# Minibinder design against the head-tail connector protein from Eubacteriales

Target sequence: MVMQDELEEIKNYLRIDFDDDDILLNTIILAGKEYIKNAIGYIDMGKPSFRVLLYTICADLYERRSYLIDKAIHTNKIIKSLILQLQLAGEEEC

Starting minibinder: SEAAEQEAHNEEMYPIAKPAITDFGHRMIRLARRRAAAAGKGEPSLVEVLARAFEIAKRRMGRNPDIVVSDKVIRRILEEVLQ

Nothing here was measured: all structures and all effects on binding were predicted by a model.

## Mutant 1: binder Phe24 and Arg60

The mutant with isoleucine in place of Phe24 and asparagine in place of Arg60 was predicted to engage the target far less strongly than the reference (the best design so far, here the starting one). It had no reliable pose. Phe24, in the binder's first helix, had rested on target Leu88. Arg60, in the second, had lain against target Gln87 and Leu88, with a backbone hydrogen bond to Gln87. Shorter side chains may have left Leu88 poorly covered, though neither replacement was tested alone.

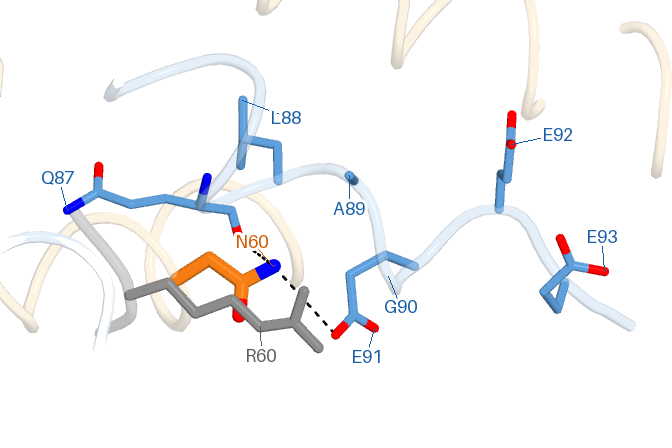
Asparagine in place of binder Arg60 near target Gln87 to Glu93, with the old side chain gray, the new one orange and target residues blue. Dashes in these pictures mark polar contacts in a single prediction; the text goes by what most predictions agree on, which may be fewer bonds.

## Mutant 2: binder Ile21

Versus the reference, phenylalanine in place of Ile21 bound worse in the prediction. The ring packed on target Leu88, which isoleucine had only grazed from the first helix, and binder Ile16 gained a backbone hydrogen bond to target Ser81. However, binder Met61 lost Leu88 and binder Arg60 lost its bond to target Gln87, suggesting that the ring crowded the second helix.

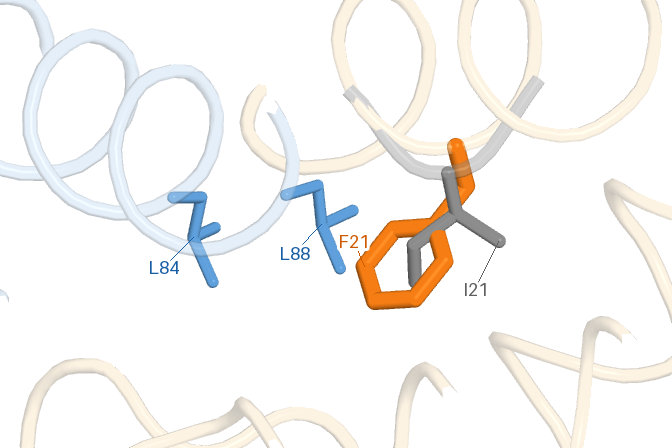
Phenylalanine in place of binder Ile21, with target Leu84 and Leu88.

## Mutant 3: binder Ala20 and Ala57

For serine in place of Ala20 with glutamate in place of Ala57, the model expected binding to fall sharply, and it gave no dependable pose. Ala20 had sat against target Leu84 and Gln85, and Ala57 against target Leu88. Burying a hydroxyl or a charge beside leucines is costly, so either replacement could have been responsible.

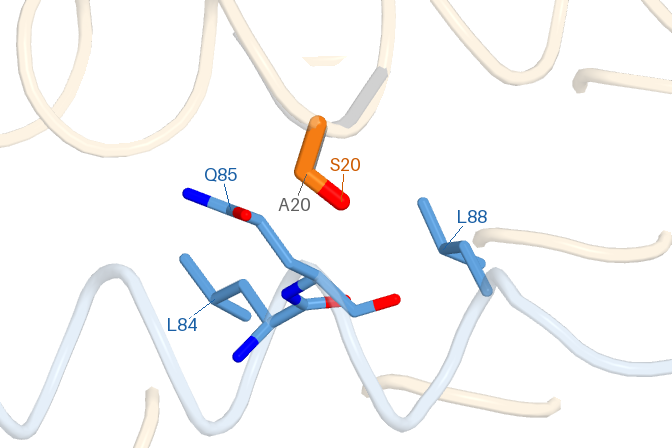
Serine in place of binder Ala20, overlaid on the reference pose, with target Leu84, Gln85 and Leu88.

## Mutant 4: binder Met13 and Ile16

Glutamine in place of Met13, together with phenylalanine in place of Ile16, tended to worsen modelled binding. Both lay in the first helix. Methionine had brushed target Leu84, whereas glutamine made no lasting contact. The phenylalanine kept target Lys80 and Ser81 but traded Lys77 for Leu84, and binder Glu12 lost its salt bridge to Lys80. That loss may have mattered, but it could not be traced to one replacement.

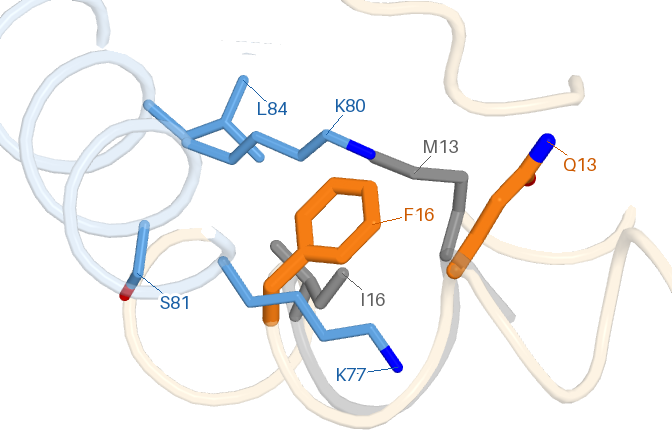
Glutamine and phenylalanine in place of binder Met13 and Ile16, with target Lys77, Lys80, Ser81 and Leu84.

## Mutant 5: binder Met28

Glutamine in place of Met28 was expected to leave affinity for the target about the same, and was not kept. From the first helix, methionine had skimmed Glu92 and Glu93 in the target's C-terminal tail, and glutamine skimmed only Glu92. Such marginal contact probably made little demand on the side chain.

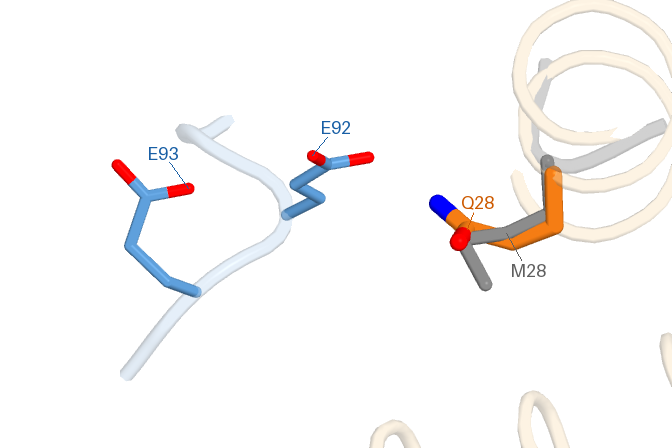
Glutamine in place of binder Met28, with target Glu92 and Glu93.

## Mutant 6: binder Arg63

The mutant with leucine in place of Arg63, in the second helix, was computed to engage the target much less strongly than the reference. Leucine still touched target Ile40, but the pose shifted. Binder Arg60 and Met61 came off target Leu88, and binder Asp66 lost its hydrogen bond to target Tyr35. The long, polar arginine may have helped to position the helix.

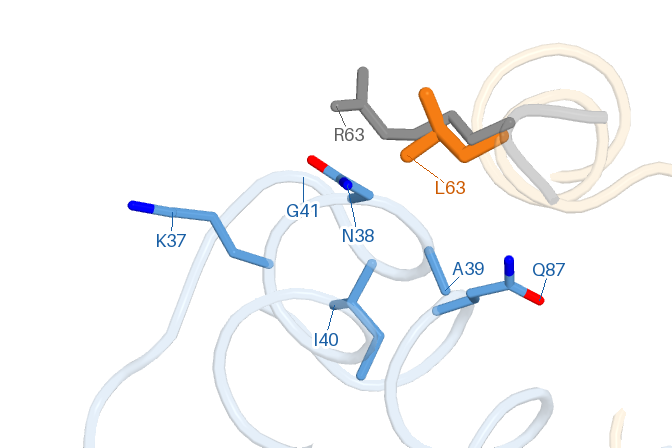
Leucine in place of binder Arg63, with target Lys37 to Gly41 and Gln87.

## Mutant 7: binder Ile21

Against the reference, proline in place of Ile21 was predicted to bind far worse, with no credible pose. Isoleucine had hardly reached target Leu88, so lost contact explained little. Proline lacks the amide hydrogen that a helix needs, and it probably distorted the binder's first helix.

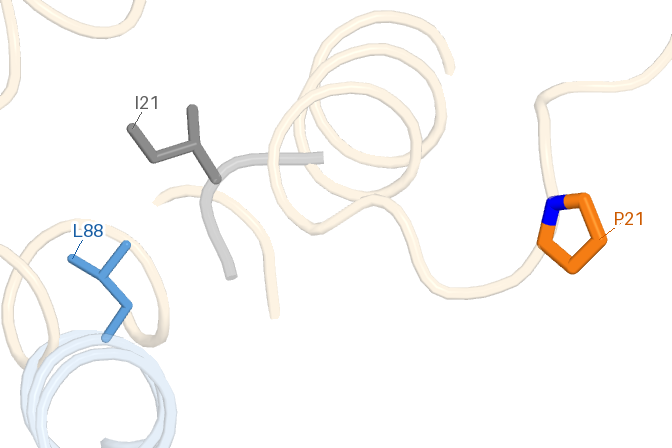
Proline in place of binder Ile21, overlaid on the reference pose, with target Leu88.

## Mutant 8: binder Ala57 and Ile67

With lysine in place of Ala57 and leucine in place of Ile67, the model expected a steep fall in binding. Lysine stayed on target Leu88 and hydrogen-bonded to the backbone of target Gln87. In the binder's loop, leucine kept target Lys80 and Ile83 but gave up Ile73 and Leu84. Binder Arg60 also lost its bond to Gln87, while binder Met61 and Asn64 left target Leu84 and Ala39, respectively. Crowding at 57, a poorer shape at 67, or both could have loosened the fit.

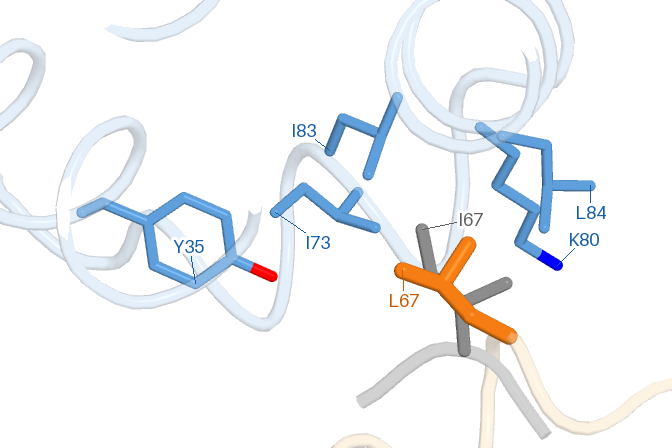
Leucine in place of binder Ile67, with target Tyr35, Ile73, Lys80, Ile83 and Leu84.

## Mutant 9: binder Ala57

Leucine in place of Ala57 tended to weaken predicted binding. It met target Leu88 as alanine had, and binder Arg27 gained contact with target Glu91, but binder Arg60 lost its backbone hydrogen bond to target Gln87. Since even a hydrophobic side chain fared worse, this second-helix position probably had little spare room.

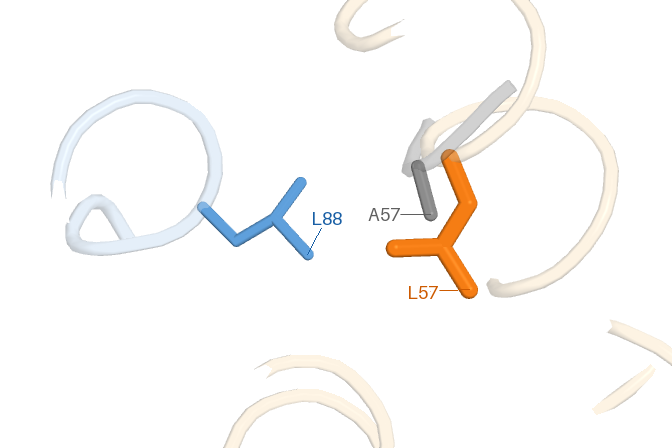
Leucine in place of binder Ala57, with target Leu88.

## Mutant 10: binder Ile56 and Asp66

Leucine in place of Ile56, combined with leucine in place of Asp66, was expected to raise affinity for the target, and this mutant became the reference. In the second helix, Leu56 settled against target Glu93 and Cys94, where isoleucine had only grazed Glu93. In the loop, Leu66 gave up aspartate's hydrogen bond to target Tyr35 but lay against that residue and target Asp70.

Binder Phe24 also reached target Cys94, binder Arg60 bonded to the backbone of target Glu92, and binder Asn64 packed on Tyr35. A better-held target tail and the removal of a negative charge near Asp70 were both plausible, unseparated causes.

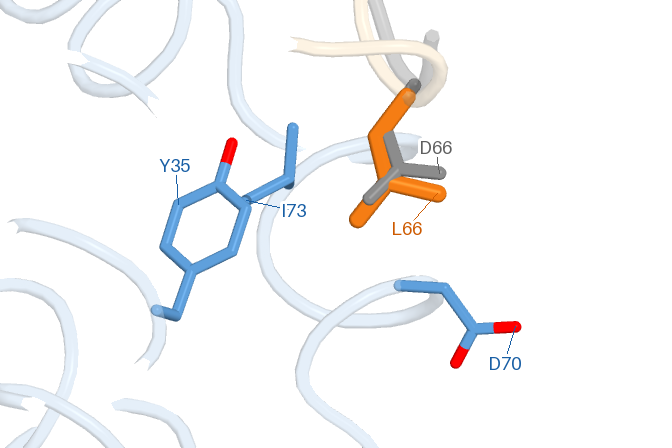
Leucine in place of binder Asp66, with target Tyr35, Asp70 and Ile73.

## Mutant 11: binder Arg35

The mutant with phenylalanine in place of Arg35 was predicted to engage the target far more weakly than the new reference, and its pose was uncertain. From the first helix, arginine had hydrogen-bonded to the backbone of Cys94, the target's last residue. A phenyl ring offers neither a donor nor a positive charge, so it presumably could not hold this acidic tail.

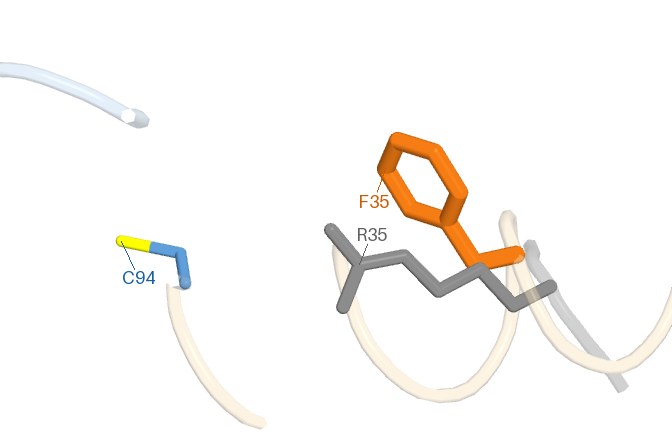
Phenylalanine in place of binder Arg35, overlaid on the reference pose, with target Cys94.

## Mutant 12: binder Ala20 and Arg60

Relative to the reference, glycine in place of Ala20 plus proline in place of Arg60 bound far worse in the model, which found no trustworthy pose. Glycine removed the methyl group facing target Leu84 and Gln85. Proline removed an arginine that had contacted target Gln87 and Leu88 and bonded to the backbone of target Gly90 and Glu92. Both new residues also tend to destabilize helices, so the fold may have suffered too.

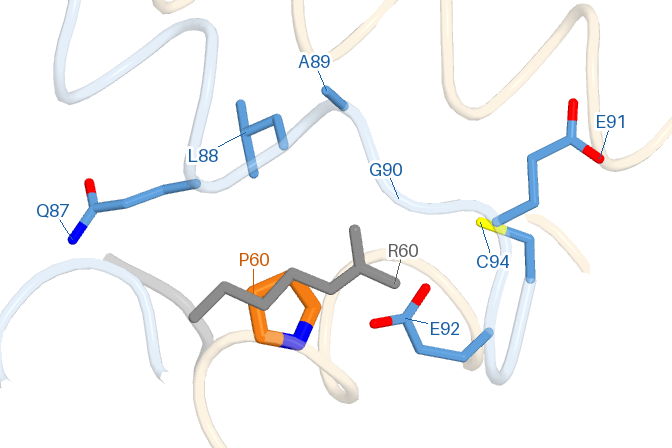
Proline in place of binder Arg60, overlaid on the reference pose, with target Gln87 to Glu92 and Cys94.

## Mutant 13: binder Leu66

For alanine in place of Leu66, the model expected binding to fall. Alanine lost target Tyr35 and Asp70 and only brushed target His74. Binder Arg63 gained contact with target Ile40, but binder Phe24, Arg27 and Arg60 lost interactions with target Cys94, Ala89 and Glu92, respectively. Leucine's bulk therefore seemed useful in this loop, beyond its lack of charge.

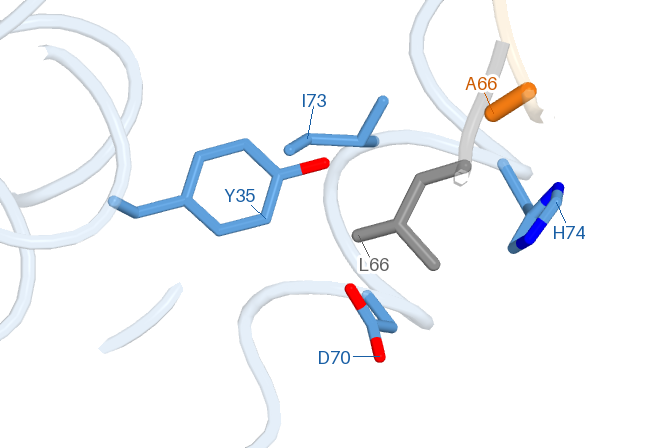
Alanine in place of binder Leu66, with target Tyr35, Asp70, Ile73 and His74.

## Mutant 14: binder Asn64

Tyrosine in place of Asn64, in the loop, tended to worsen computed binding. It kept asparagine's hydrogen bond to target Tyr35 and its packing on Tyr35 and Ala39, and also reached target Ile73 and Ile83. Yet binder Leu66 came off Tyr35, and binder Arg60 lost its bond to target Gln87. The ring apparently gained contacts at its neighbours' expense.

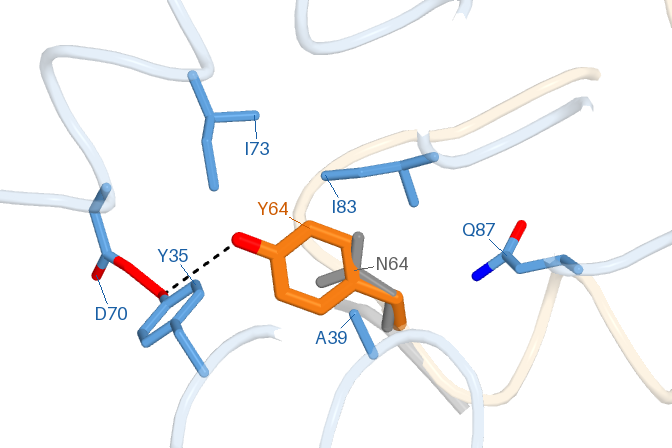
Tyrosine in place of binder Asn64, with target Tyr35, Ala39, Asp70, Ile73, Ile83 and Gln87.

## Mutant 15: binder Phe24 and Arg60

Leucine in place of Phe24 with lysine in place of Arg60 was expected to lower affinity for the target. Both still met target Leu88, as binder Ala57 now did, and lysine kept the backbone bond to target Gln87. However, leucine fell short of target Cys94, and lysine lacked arginine's bonds to target Gly90 and Glu92. Binder Met28 and Arg35 lost Cys94 too, and binder Arg27 lost a bond to target Ala89. Together, these conservative replacements seemed to release the target's tail.

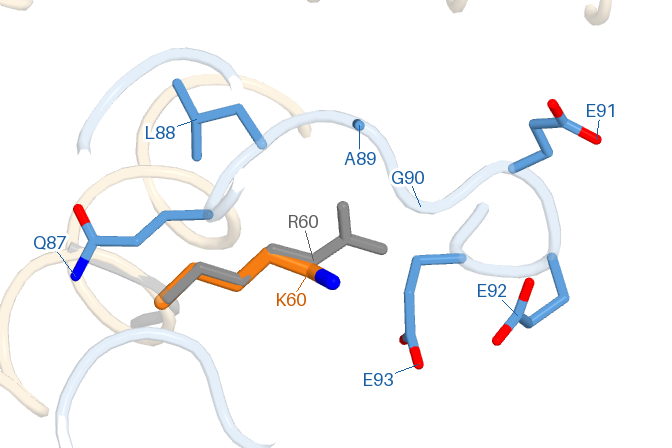
Lysine in place of binder Arg60, with target Gln87 to Glu93.

## Mutant 16: binder Met61

The mutant with isoleucine in place of Met61 was predicted to engage the target about as strongly as the reference, which stayed unchanged. This second-helix side chain kept target Leu84 and Leu88 but lost Gln87, and binder Arg63 lost contact with target Gly41. Covering the leucines was probably the position's main role.

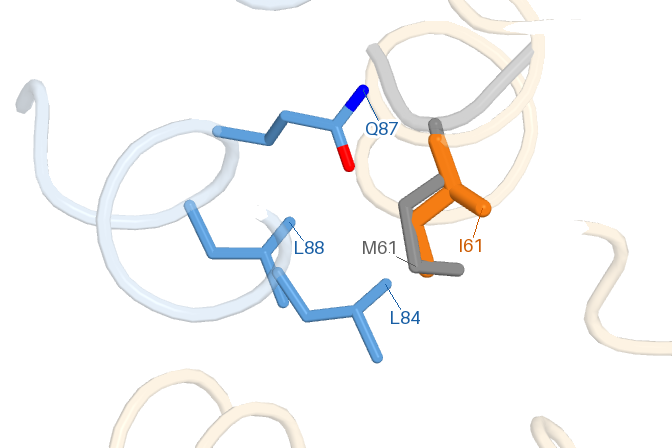
Isoleucine in place of binder Met61, with target Leu84, Gln87 and Leu88.

## Mutant 17: binder Met61

Versus the reference, phenylalanine in place of Met61 was predicted to bind better, and it was carried forward. It touched the same target residues as methionine, Leu84, Gln87 and Leu88, so the contacts alone did not explain the gain. A broad, rigid ring may have covered that hydrophobic surface more fully than methionine or isoleucine.

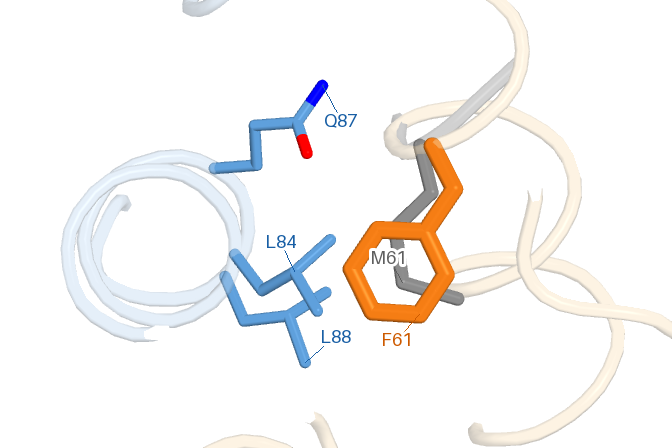
Phenylalanine in place of binder Met61, with target Leu84, Gln87 and Leu88.

## Mutant 18: binder Ile16 and Pro19

For alanines in place of Ile16 and Pro19, the model expected binding to drop steeply and could not place the binder reliably. Ile16 had lain along target Lys77, Lys80 and Ser81, with a backbone bond to Ser81, which Pro19 had only skimmed. Losing isoleucine's packing was one likely cause, but removing proline could also have reshaped the first helix.

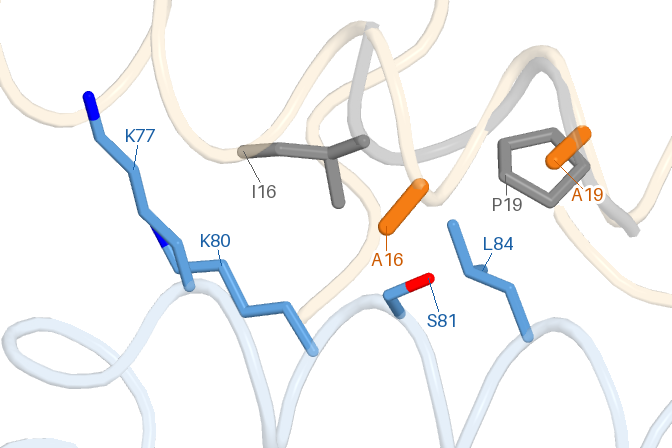
Alanines in place of binder Ile16 and Pro19, overlaid on the reference pose, with target Lys77, Lys80, Ser81 and Leu84.

## Mutant 19: binder Glu12 and Arg60

Leucine in place of Glu12, along with glutamate in place of Arg60, greatly worsened predicted binding and left no convincing pose. Leucine could not form Glu12's salt bridge to target Lys80. Glutamate could not donate arginine's hydrogen bonds to the backbone of target Gly90 and Glu92, and it put a negative charge beside an acidic tail. Either could have been costly.

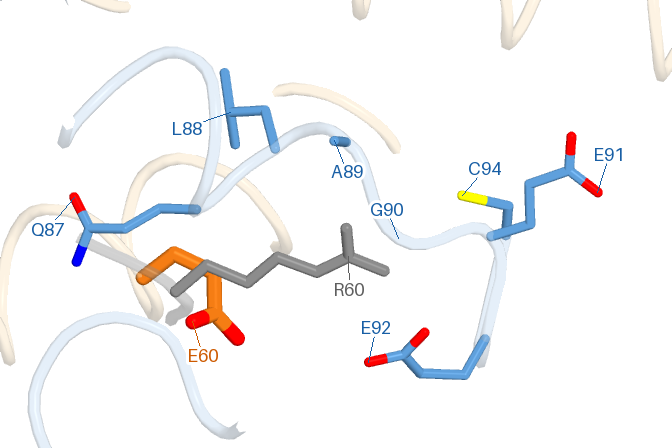
Glutamate in place of binder Arg60, overlaid on the reference pose, with target Gln87 to Glu92 and Cys94.

## The final design

Mutant 17 was the best design overall, carrying leucine in place of Ile56, phenylalanine in place of Met61 and leucine in place of Asp66. It was predicted to bind better than the starting design, with a confidently modelled interface.

Final minibinder: SEAAEQEAHNEEMYPIAKPAITDFGHRMIRLARRRAAAAGKGEPSLVEVLARAFELAKRRFGRNPLIVVSDKVIRRILEEVLQ

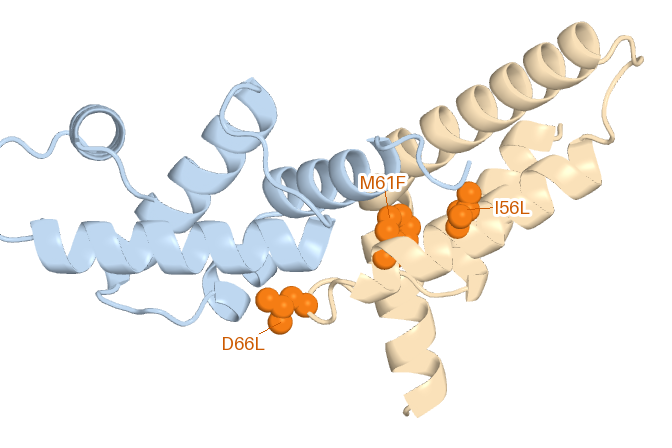
The final complex, with the target pale blue, the binder pale orange and the side chains that differ from the start as orange spheres.

## What the predictions favored

The predictions favored close hydrophobic cover of the target helix bearing Leu84 and Leu88. Binder Phe24, Phe61, Ile67 and Val69 supplied it, with small alanines at 20 and 57. Along the same target helix, binder Ile16 lay against Lys77, Lys80 and Ser81, and binder Glu12 paired with Lys80.

At the target's acidic tail, the predictions favored arginines. Binder Arg27, Arg35, Arg52 and Arg60 bonded to the backbone between target Leu88 and Cys94, and binder Arg59 paired with target Glu93, while binder Leu56 added packing. Near target Tyr35 and Ile40, the preferred binder residues were Arg63, a compact polar Asn64 and a hydrophobic Leu66. Several of these preferences, including those at 12, 16, 20, 24, 56, 60 and 67, rested only on paired replacements, and others on contacts alone.

The predictions disfavored extra bulk at binder positions 21, 57 and 64, new prolines within the helices, and loss of the arginines at 35, 60 and 63. A new contact was generally not worth having when it cost the neighbouring residues theirs.